The target is a bacterial HMA domain-containing protein.

Target sequence: MQHTIINIKGMTCGGCTSSVTRVLSAISGVSEVNVSLEHANAEVTFDPDKTTLEAMHKVIDGAGFEVG

Starting antibody Fv, numbered sequentially along each chain: VH: QVQLQESGPGLVKPSETLSLTCSVSGASVSDDISIWIRQPAGKGLEWIGRFLPWLPTAYNPSLRSRVTMSVDTSKNQFSLKLTSVTAADTAVYYCARSRFTSSGLAGIAYWGQGTLVTVSS VL: DIQMTQSPATLSASVGDRVSITCRASQSVGSRLAWYQQKPGKAPKLLIYKASTLQSGVPSRFSGSGSGSEFTLTISSLQPDDFAIYYCQQYSSTLYTFGQGTKVEIK

In silico complex, binder last:
């Protein structure tokens, strides 16, 4: 298992953090997701044999938020 | 190079189901956002839906009750079904793709040539 | 659902003219706005994305500006190849929408 922090622009409310949590948690290989509106990030625990940071970035961007 | 090709019947009877398939070459169907768009003759572009793995599929609300997208990764294809068609569904149908860049999601850079589907008795 | 409204509907211009097309969103789309060019019988071609980023291979006479709810596509010196229909499109939400199009034609 690996841990990463993804910075996310465009989260302005609790609905936004719930959306990011849902889309990241749906990825096969992601086991834990903690989204912080205050810090504008998501802390993700994942299996690097099953998924990649690129896949996580794609779902965040596809959901309407910006990585970075 | 990434190429997209629409296929399917050009004529569909009213009340039946319009079915189209987009064959993708030069990239995996799962790597980018897959999109269907249509354009009635002399009219503007209408987005139908988009698909990306792990993201809920989104559809145009005006079509949502009648539209389904699906993906076949083994054939590297994605498909559209539109049920209960009428003459208003006559249009050129495009499959298309948006890709991810280092700065995030880009616009729709890849388009098929388009296929005319006519709804007529 | 975000409505995209373009103006003008039709723009008559001469080769060499500077032309601008406006796109207005019913609510903020941030910078997630794209511009497309479409010629008769052909698929649309991406010109601009992220409001102002020029797509690879597109001539530098095309530029985009704006953010939030109002955007402009500018062609600095109109060429014969630029007579076409132009569309804006928002992709800020999961529900994409296109503007109704602007036809640029010969004066």

All structures and binding effects described here are computed predictions, not laboratory observations.

## Mutant 1

The model says H:Trp54Thr/H:Leu105Arg greatly weakens the interface with the target. (H: and L: mark the binder's heavy and light chains; unprefixed residues are the target's.) In the parent, the best design so far, H:Trp54 of CDR-H2 rests against Ile27 and Ser28, while H:Leu105 of CDR-H3 only grazes Asp61. The mutant has no reliable binding pose. Losing the broad indole surface is a plausible cause, but the arginine could also be responsible.

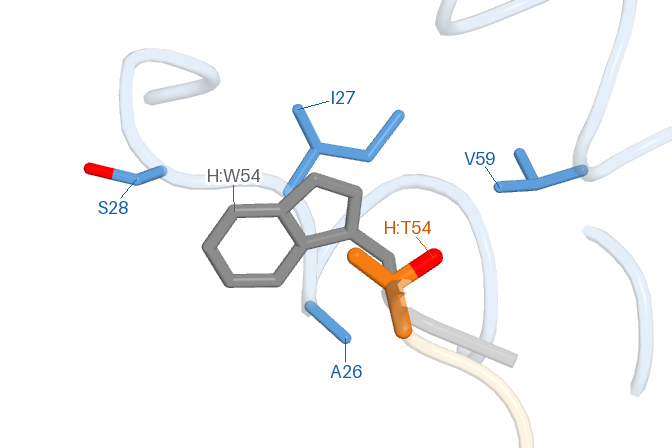
H:Trp54Thr is shown with Ala26, Ile27, Ser28 and Val59, the old side chain in gray, the new one in orange and the target in blue. Here and below, any dashes link polar atoms that lie close in one sampled model; the text goes by what most predictions agree on, which may be fewer bonds.

## Mutant 2

The H:Gly104Ser variant's predicted grip on the target is far looser than before. This CDR-H3 glycine scarcely reaches Asp61, yet with serine the binder cannot be placed with confidence. So faint a contact does not explain the loss; the loop may need glycine's small size or backbone freedom.

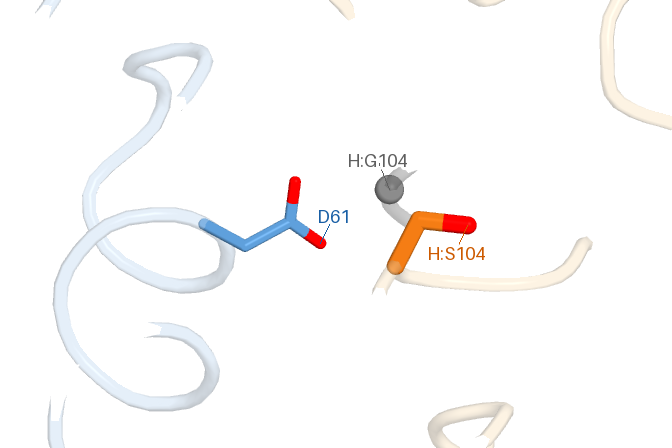
H:Gly104Ser is shown with Asp61.

## Mutant 3

With L:Gly30Arg introduced, the binder's predicted affinity rises. The CDR-L1 glycine has no consistent contact, whereas arginine reaches Gly10 and hydrogen-bonds to the backbone of Gly64. A long hydrogen-bond donor seems to suit this target loop, enough to offset losing the salt bridge between L:Lys50 and Glu66. This mutant becomes the parent.

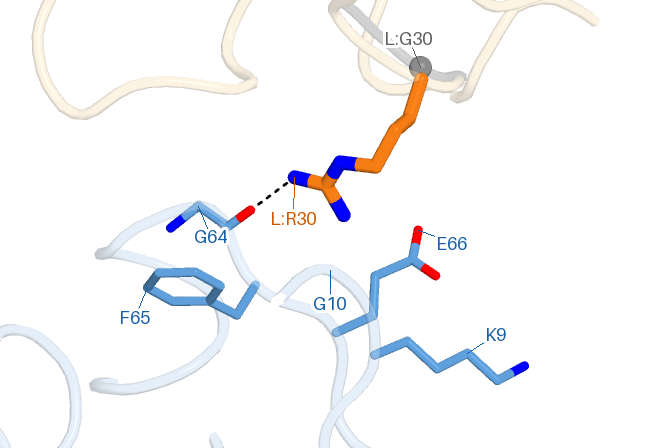
L:Gly30Arg is shown with Lys9, Gly10, Gly64, Phe65 and Glu66.

## Mutant 4

The model says H:Leu55Ser/H:Leu105Ser/L:Arg30Tyr sharply weakens the interface. In the parent, H:Leu55 lies against Val23, Gly62 and Ala63, H:Leu105 brushes Asp61 and Gly62, and L:Arg30 bonds to Gly64. No dependable pose survives. Serine is a small, polar substitute on a nonpolar patch, and tyrosine lacks arginine's flexible reach, but the effects cannot be separated.

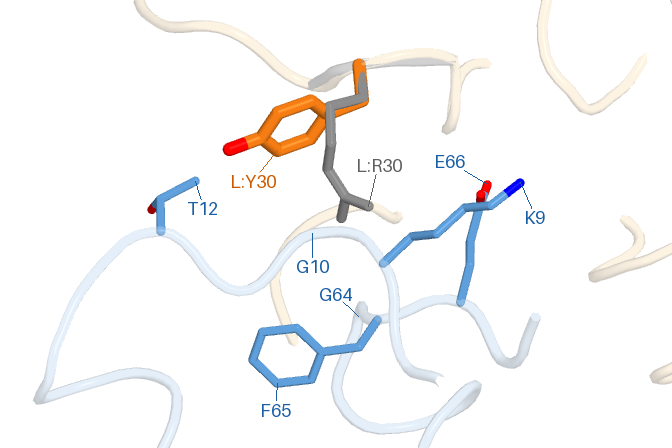
L:Arg30Tyr, laid onto the parent's pose, is shown with Lys9, Gly10, Thr12, Gly64, Phe65 and Glu66.

## Mutant 5

The H:Pro53Lys variant's computed grip is about the same as before. Proline and lysine alike make only glancing contact with Val59 from CDR-H2. Nearby, H:Trp54 gains packing against Val59, while H:Leu52 eases off Lys58 and L:Arg32 off Gly64. These shifts appear to cancel, and the parent stays.

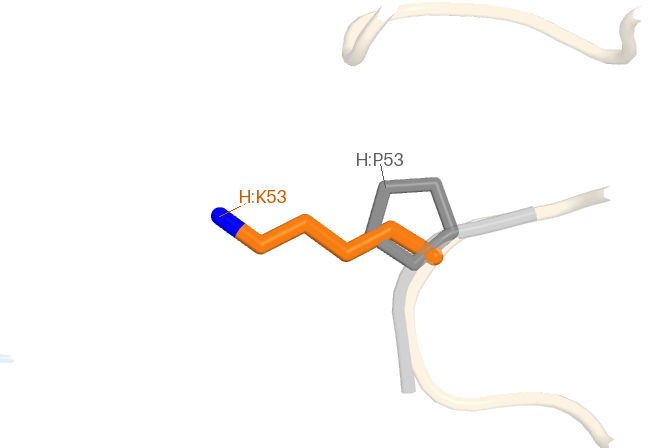
H:Pro53Lys is shown, with no target residue near enough to draw.

## Mutant 6

With L:Arg32Ile/L:Ser92Ala introduced, predicted affinity falls steeply. In the parent, L:Arg32 of CDR-L1 forms a salt bridge with Asp61, hydrogen-bonds to the backbones of Asp61 and Phe65, and lies against Gly64. L:Ser92 of CDR-L3 merely skims Ala63 and Gly64. The mutant finds no convincing pose. Isoleucine offers neither charge nor side-chain hydrogen bonds, making it the likelier cause, though it is not tested alone.

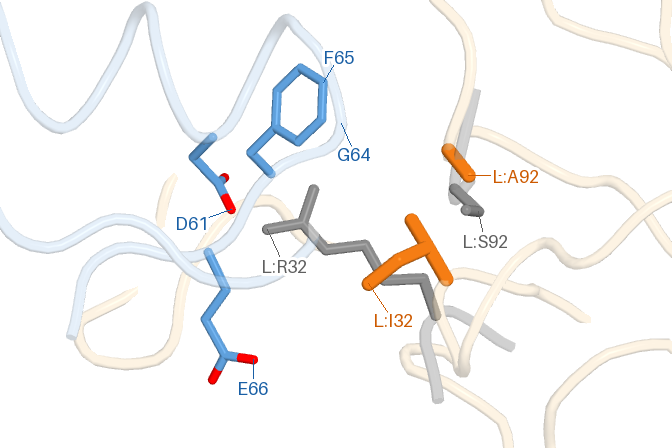
L:Arg32Ile/L:Ser92Ala is shown with Asp61, Gly64, Phe65 and Glu66.

## Mutant 7

The model says H:Leu52His weakens the interface severely. This CDR-H2 leucine sits against Lys58, and with histidine the pose becomes uncertain. A flat, polar ring probably fits poorly where a branched aliphatic side chain meets the lysine.

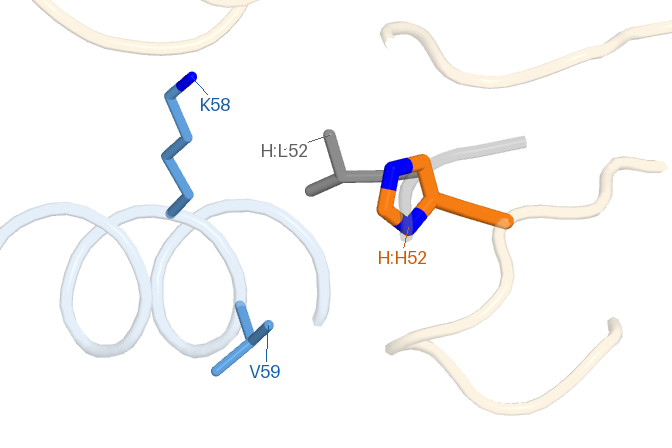
H:Leu52His is shown with Lys58 and Val59.

## Mutant 8

The H:Val29Ile/H:Pro53Lys/H:Ala58Ser variant's predicted grip is tighter than before. Heavy-chain positions 29 and 58 have no stable target contact before or after, and position 53 still only grazes Val59. The changes come elsewhere: H:Arg50 gains a hydrogen bond to the Gly62 backbone, H:Trp54 settles against Val59, and H:Leu52 loosens from Lys58.

H:Pro53Lys alone gives those last two shifts without a net gain, so the other swaps probably contribute, perhaps by adjusting the loops. All three are carried forward.

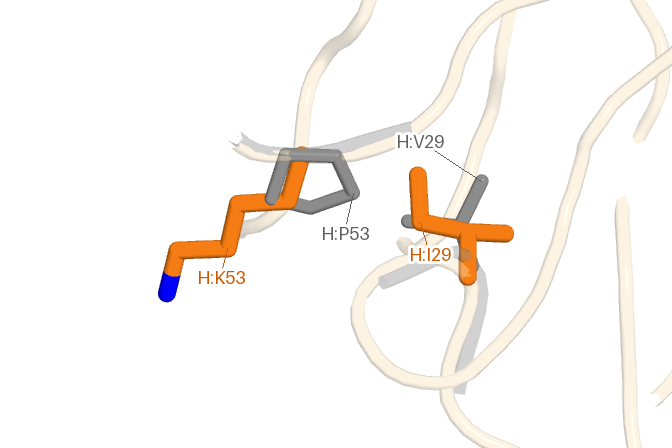
H:Pro53Lys and H:Val29Ile are shown, with no target residue within drawing range.

## Mutant 9

With H:Leu52Gly introduced, computed affinity drops sharply. The leucine now touches Lys58 and Gly62 only lightly, yet removing it leaves no trustworthy pose. Since histidine also fares badly, leucine's shape may support CDR-H2 beyond its direct contacts.

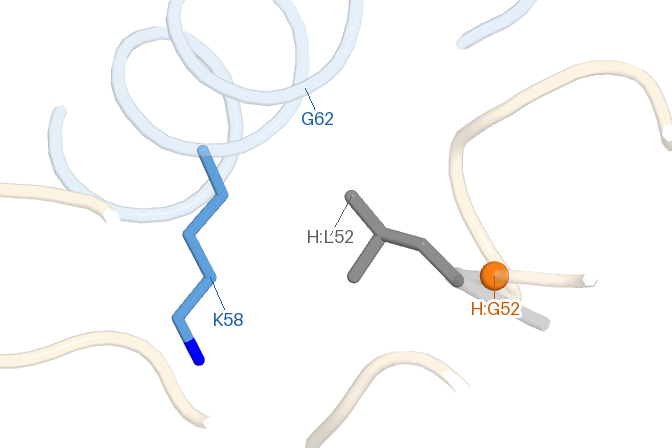
H:Leu52Gly is shown with Lys58 and Gly62.

## Mutant 10

The model says H:Gly104Asp weakens the interface. Where glycine just brushes Asp61, aspartate puts a negative charge beside it. The likely repulsion is not redeemed by a new salt bridge between L:Arg30 and Glu66. Charge cannot be the whole story, however: neutral serine costs more in an earlier parent, which again suggests a need for glycine itself.

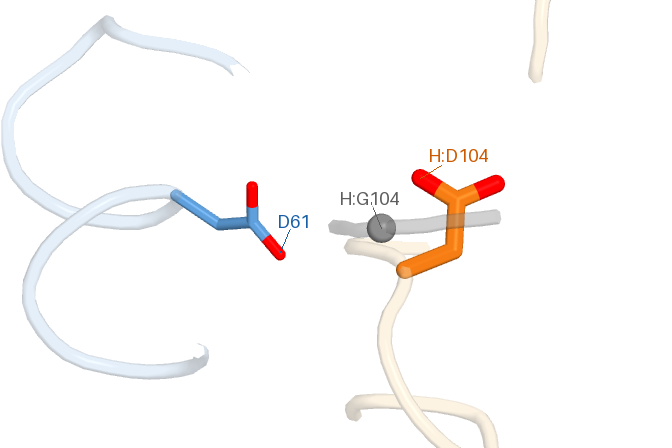
H:Gly104Asp is shown with Asp61.

## Mutant 11

The H:Arg50Met/H:Phe100Tyr variant's predicted grip is much looser than before. Methionine in CDR-H2 stays faintly in touch with Gly62 but loses arginine's hydrogen bond. Tyrosine in CDR-H3 keeps phenylalanine's packing against Lys58 and Asp61 and adds His57, while L:Arg30 packs against Gly10. The lost bond is the more obvious suspect, although the tyrosine hydroxyl may carry its own cost.

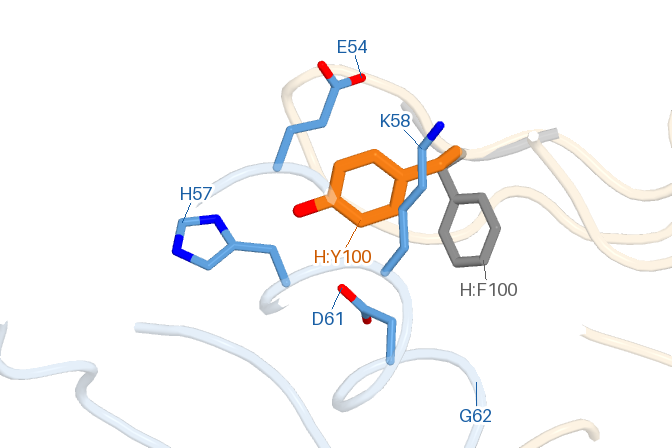
H:Phe100Tyr is shown with Glu54, His57, Lys58, Asp61 and Gly62.

## Mutant 12

With H:Ala106Gly/L:Thr94Val introduced, predicted affinity rises. Position 106 in CDR-H3 has no lasting target contact in either form. In CDR-L3, valine sits against Ala63 as threonine does, with a methyl in place of the hydroxyl. That may better match alanine's nonpolar surface, or the glycine may relax CDR-H3; the contacts do not settle it. Both swaps join the parent.

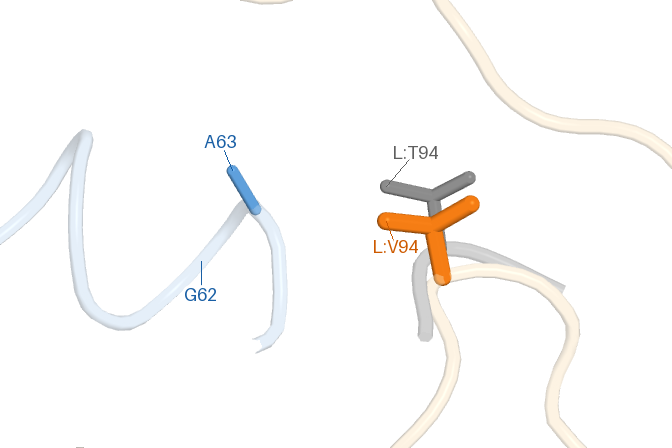
L:Thr94Val is shown with Gly62 and Ala63.

## Mutant 13

The model says H:Leu52Gly, repeated in the new parent, greatly weakens the interface. Leucine's contacts with Lys58 and Gly62 remain slight, and glycine again leaves the pose unresolved. The apparent need for this side chain holds in both backgrounds.

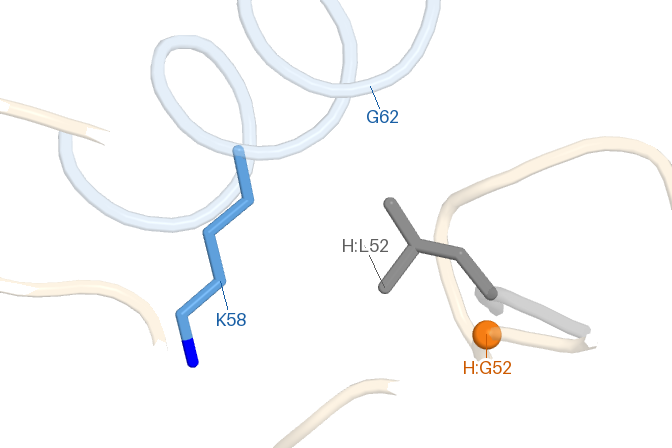
H:Leu52Gly is shown in this parent with Lys58 and Gly62.

## Mutant 14

The L:Arg30Gly/L:Val94Thr variant's computed grip is looser than before. Both swaps restore starting residues. Glycine gives up the hydrogen bond to Gly64, while threonine keeps the contact with Ala63. The result agrees with the earlier gain from L:Arg30 alone, but leaves valine's own contribution open.

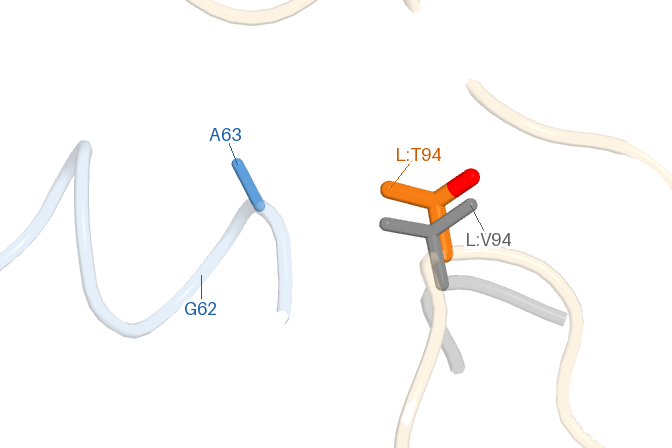
L:Val94Thr is shown with Gly62 and Ala63.

## Mutant 15

With H:Arg50Glu/H:Gly104Arg/L:Arg32Leu introduced, predicted affinity falls a long way. The swaps remove the arginine that bonds to Gly62, enlarge the glycine beside Asp61, and remove the arginine that holds Asp61 and Phe65. No credible pose remains. Any of them could be responsible, and a positive charge at H:104 does not rescue the combination.

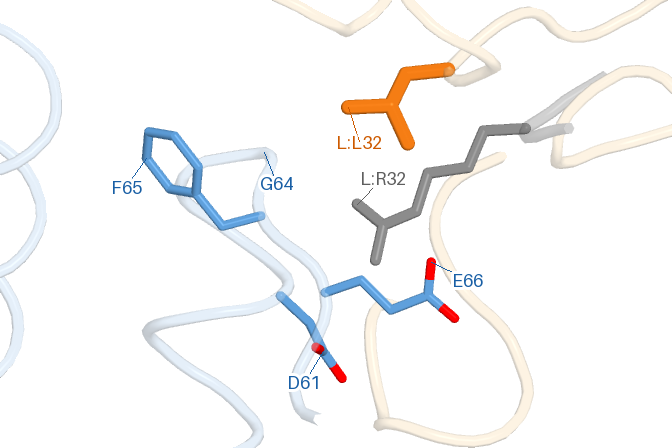
L:Arg32Leu is shown with Asp61, Gly64, Phe65 and Glu66.

## The resulting design

The best design is mutant 12, which carries H:Val29Ile/H:Pro53Lys/H:Ala58Ser/H:Ala106Gly and L:Gly30Arg/L:Thr94Val. It is predicted to bind far better than the starting antibody, with moderate confidence in its interface.

Final sequence: VH: QVQLQESGPGLVKPSETLSLTCSVSGASISDDISIWIRQPAGKGLEWIGRFLKWLPTSYNPSLRSRVTMSVDTSKNQFSLKLTSVTAADTAVYYCARSRFTSSGLGGIAYWGQGTLVTVSS VL: DIQMTQSPATLSASVGDRVSITCRASQSVRSRLAWYQQKPGKAPKLLIYKASTLQSGVPSRFSGSGSGSEFTLTISSLQPDDFAIYYCQQYSSVLYTFGQGTKVEIK

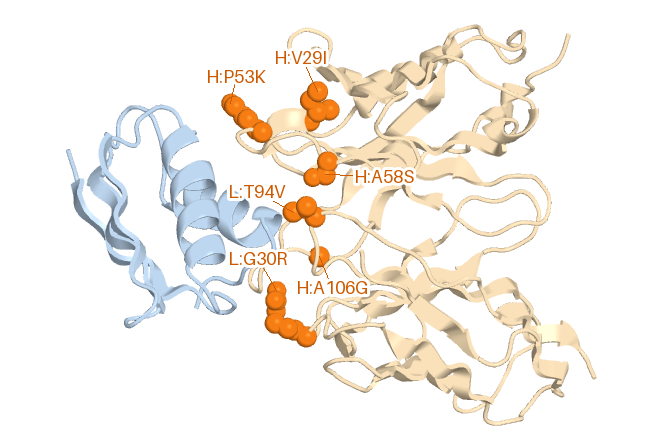
The whole final complex is shown with the target in pale blue, the binder in pale orange and side chains that differ from the start as orange spheres.

## What the target wants

The predictions favor hydrogen-bond donors along the helix end and loop from Asp61 to Phe65. Arginine fills that role at L:32 (Asp61 and Phe65), H:50 (Gly62) and L:30 (Gly64), although only L:30 is tested on its own. The backbone of H:Asp31 adds a hydrogen bond to Lys58.

Beside these, they favor aromatic and aliphatic packing: H:Trp54 over Ala26, Ile27, Ser28 and Val59; H:Leu55 on Val23, Gly62 and Ala63; H:Phe100 against Lys58 and Asp61; and L:Val94 on Ala63. The evidence here comes from contacts and combined swaps, so individual preferences are less certain.

They disfavor replacing the interface arginines, trading H:Trp54 or H:Leu55 for small polar residues, and putting negative charge near Asp61. They also favor keeping H:Leu52 and H:Gly104: both make only light contact, yet every replacement tried lowers predicted binding.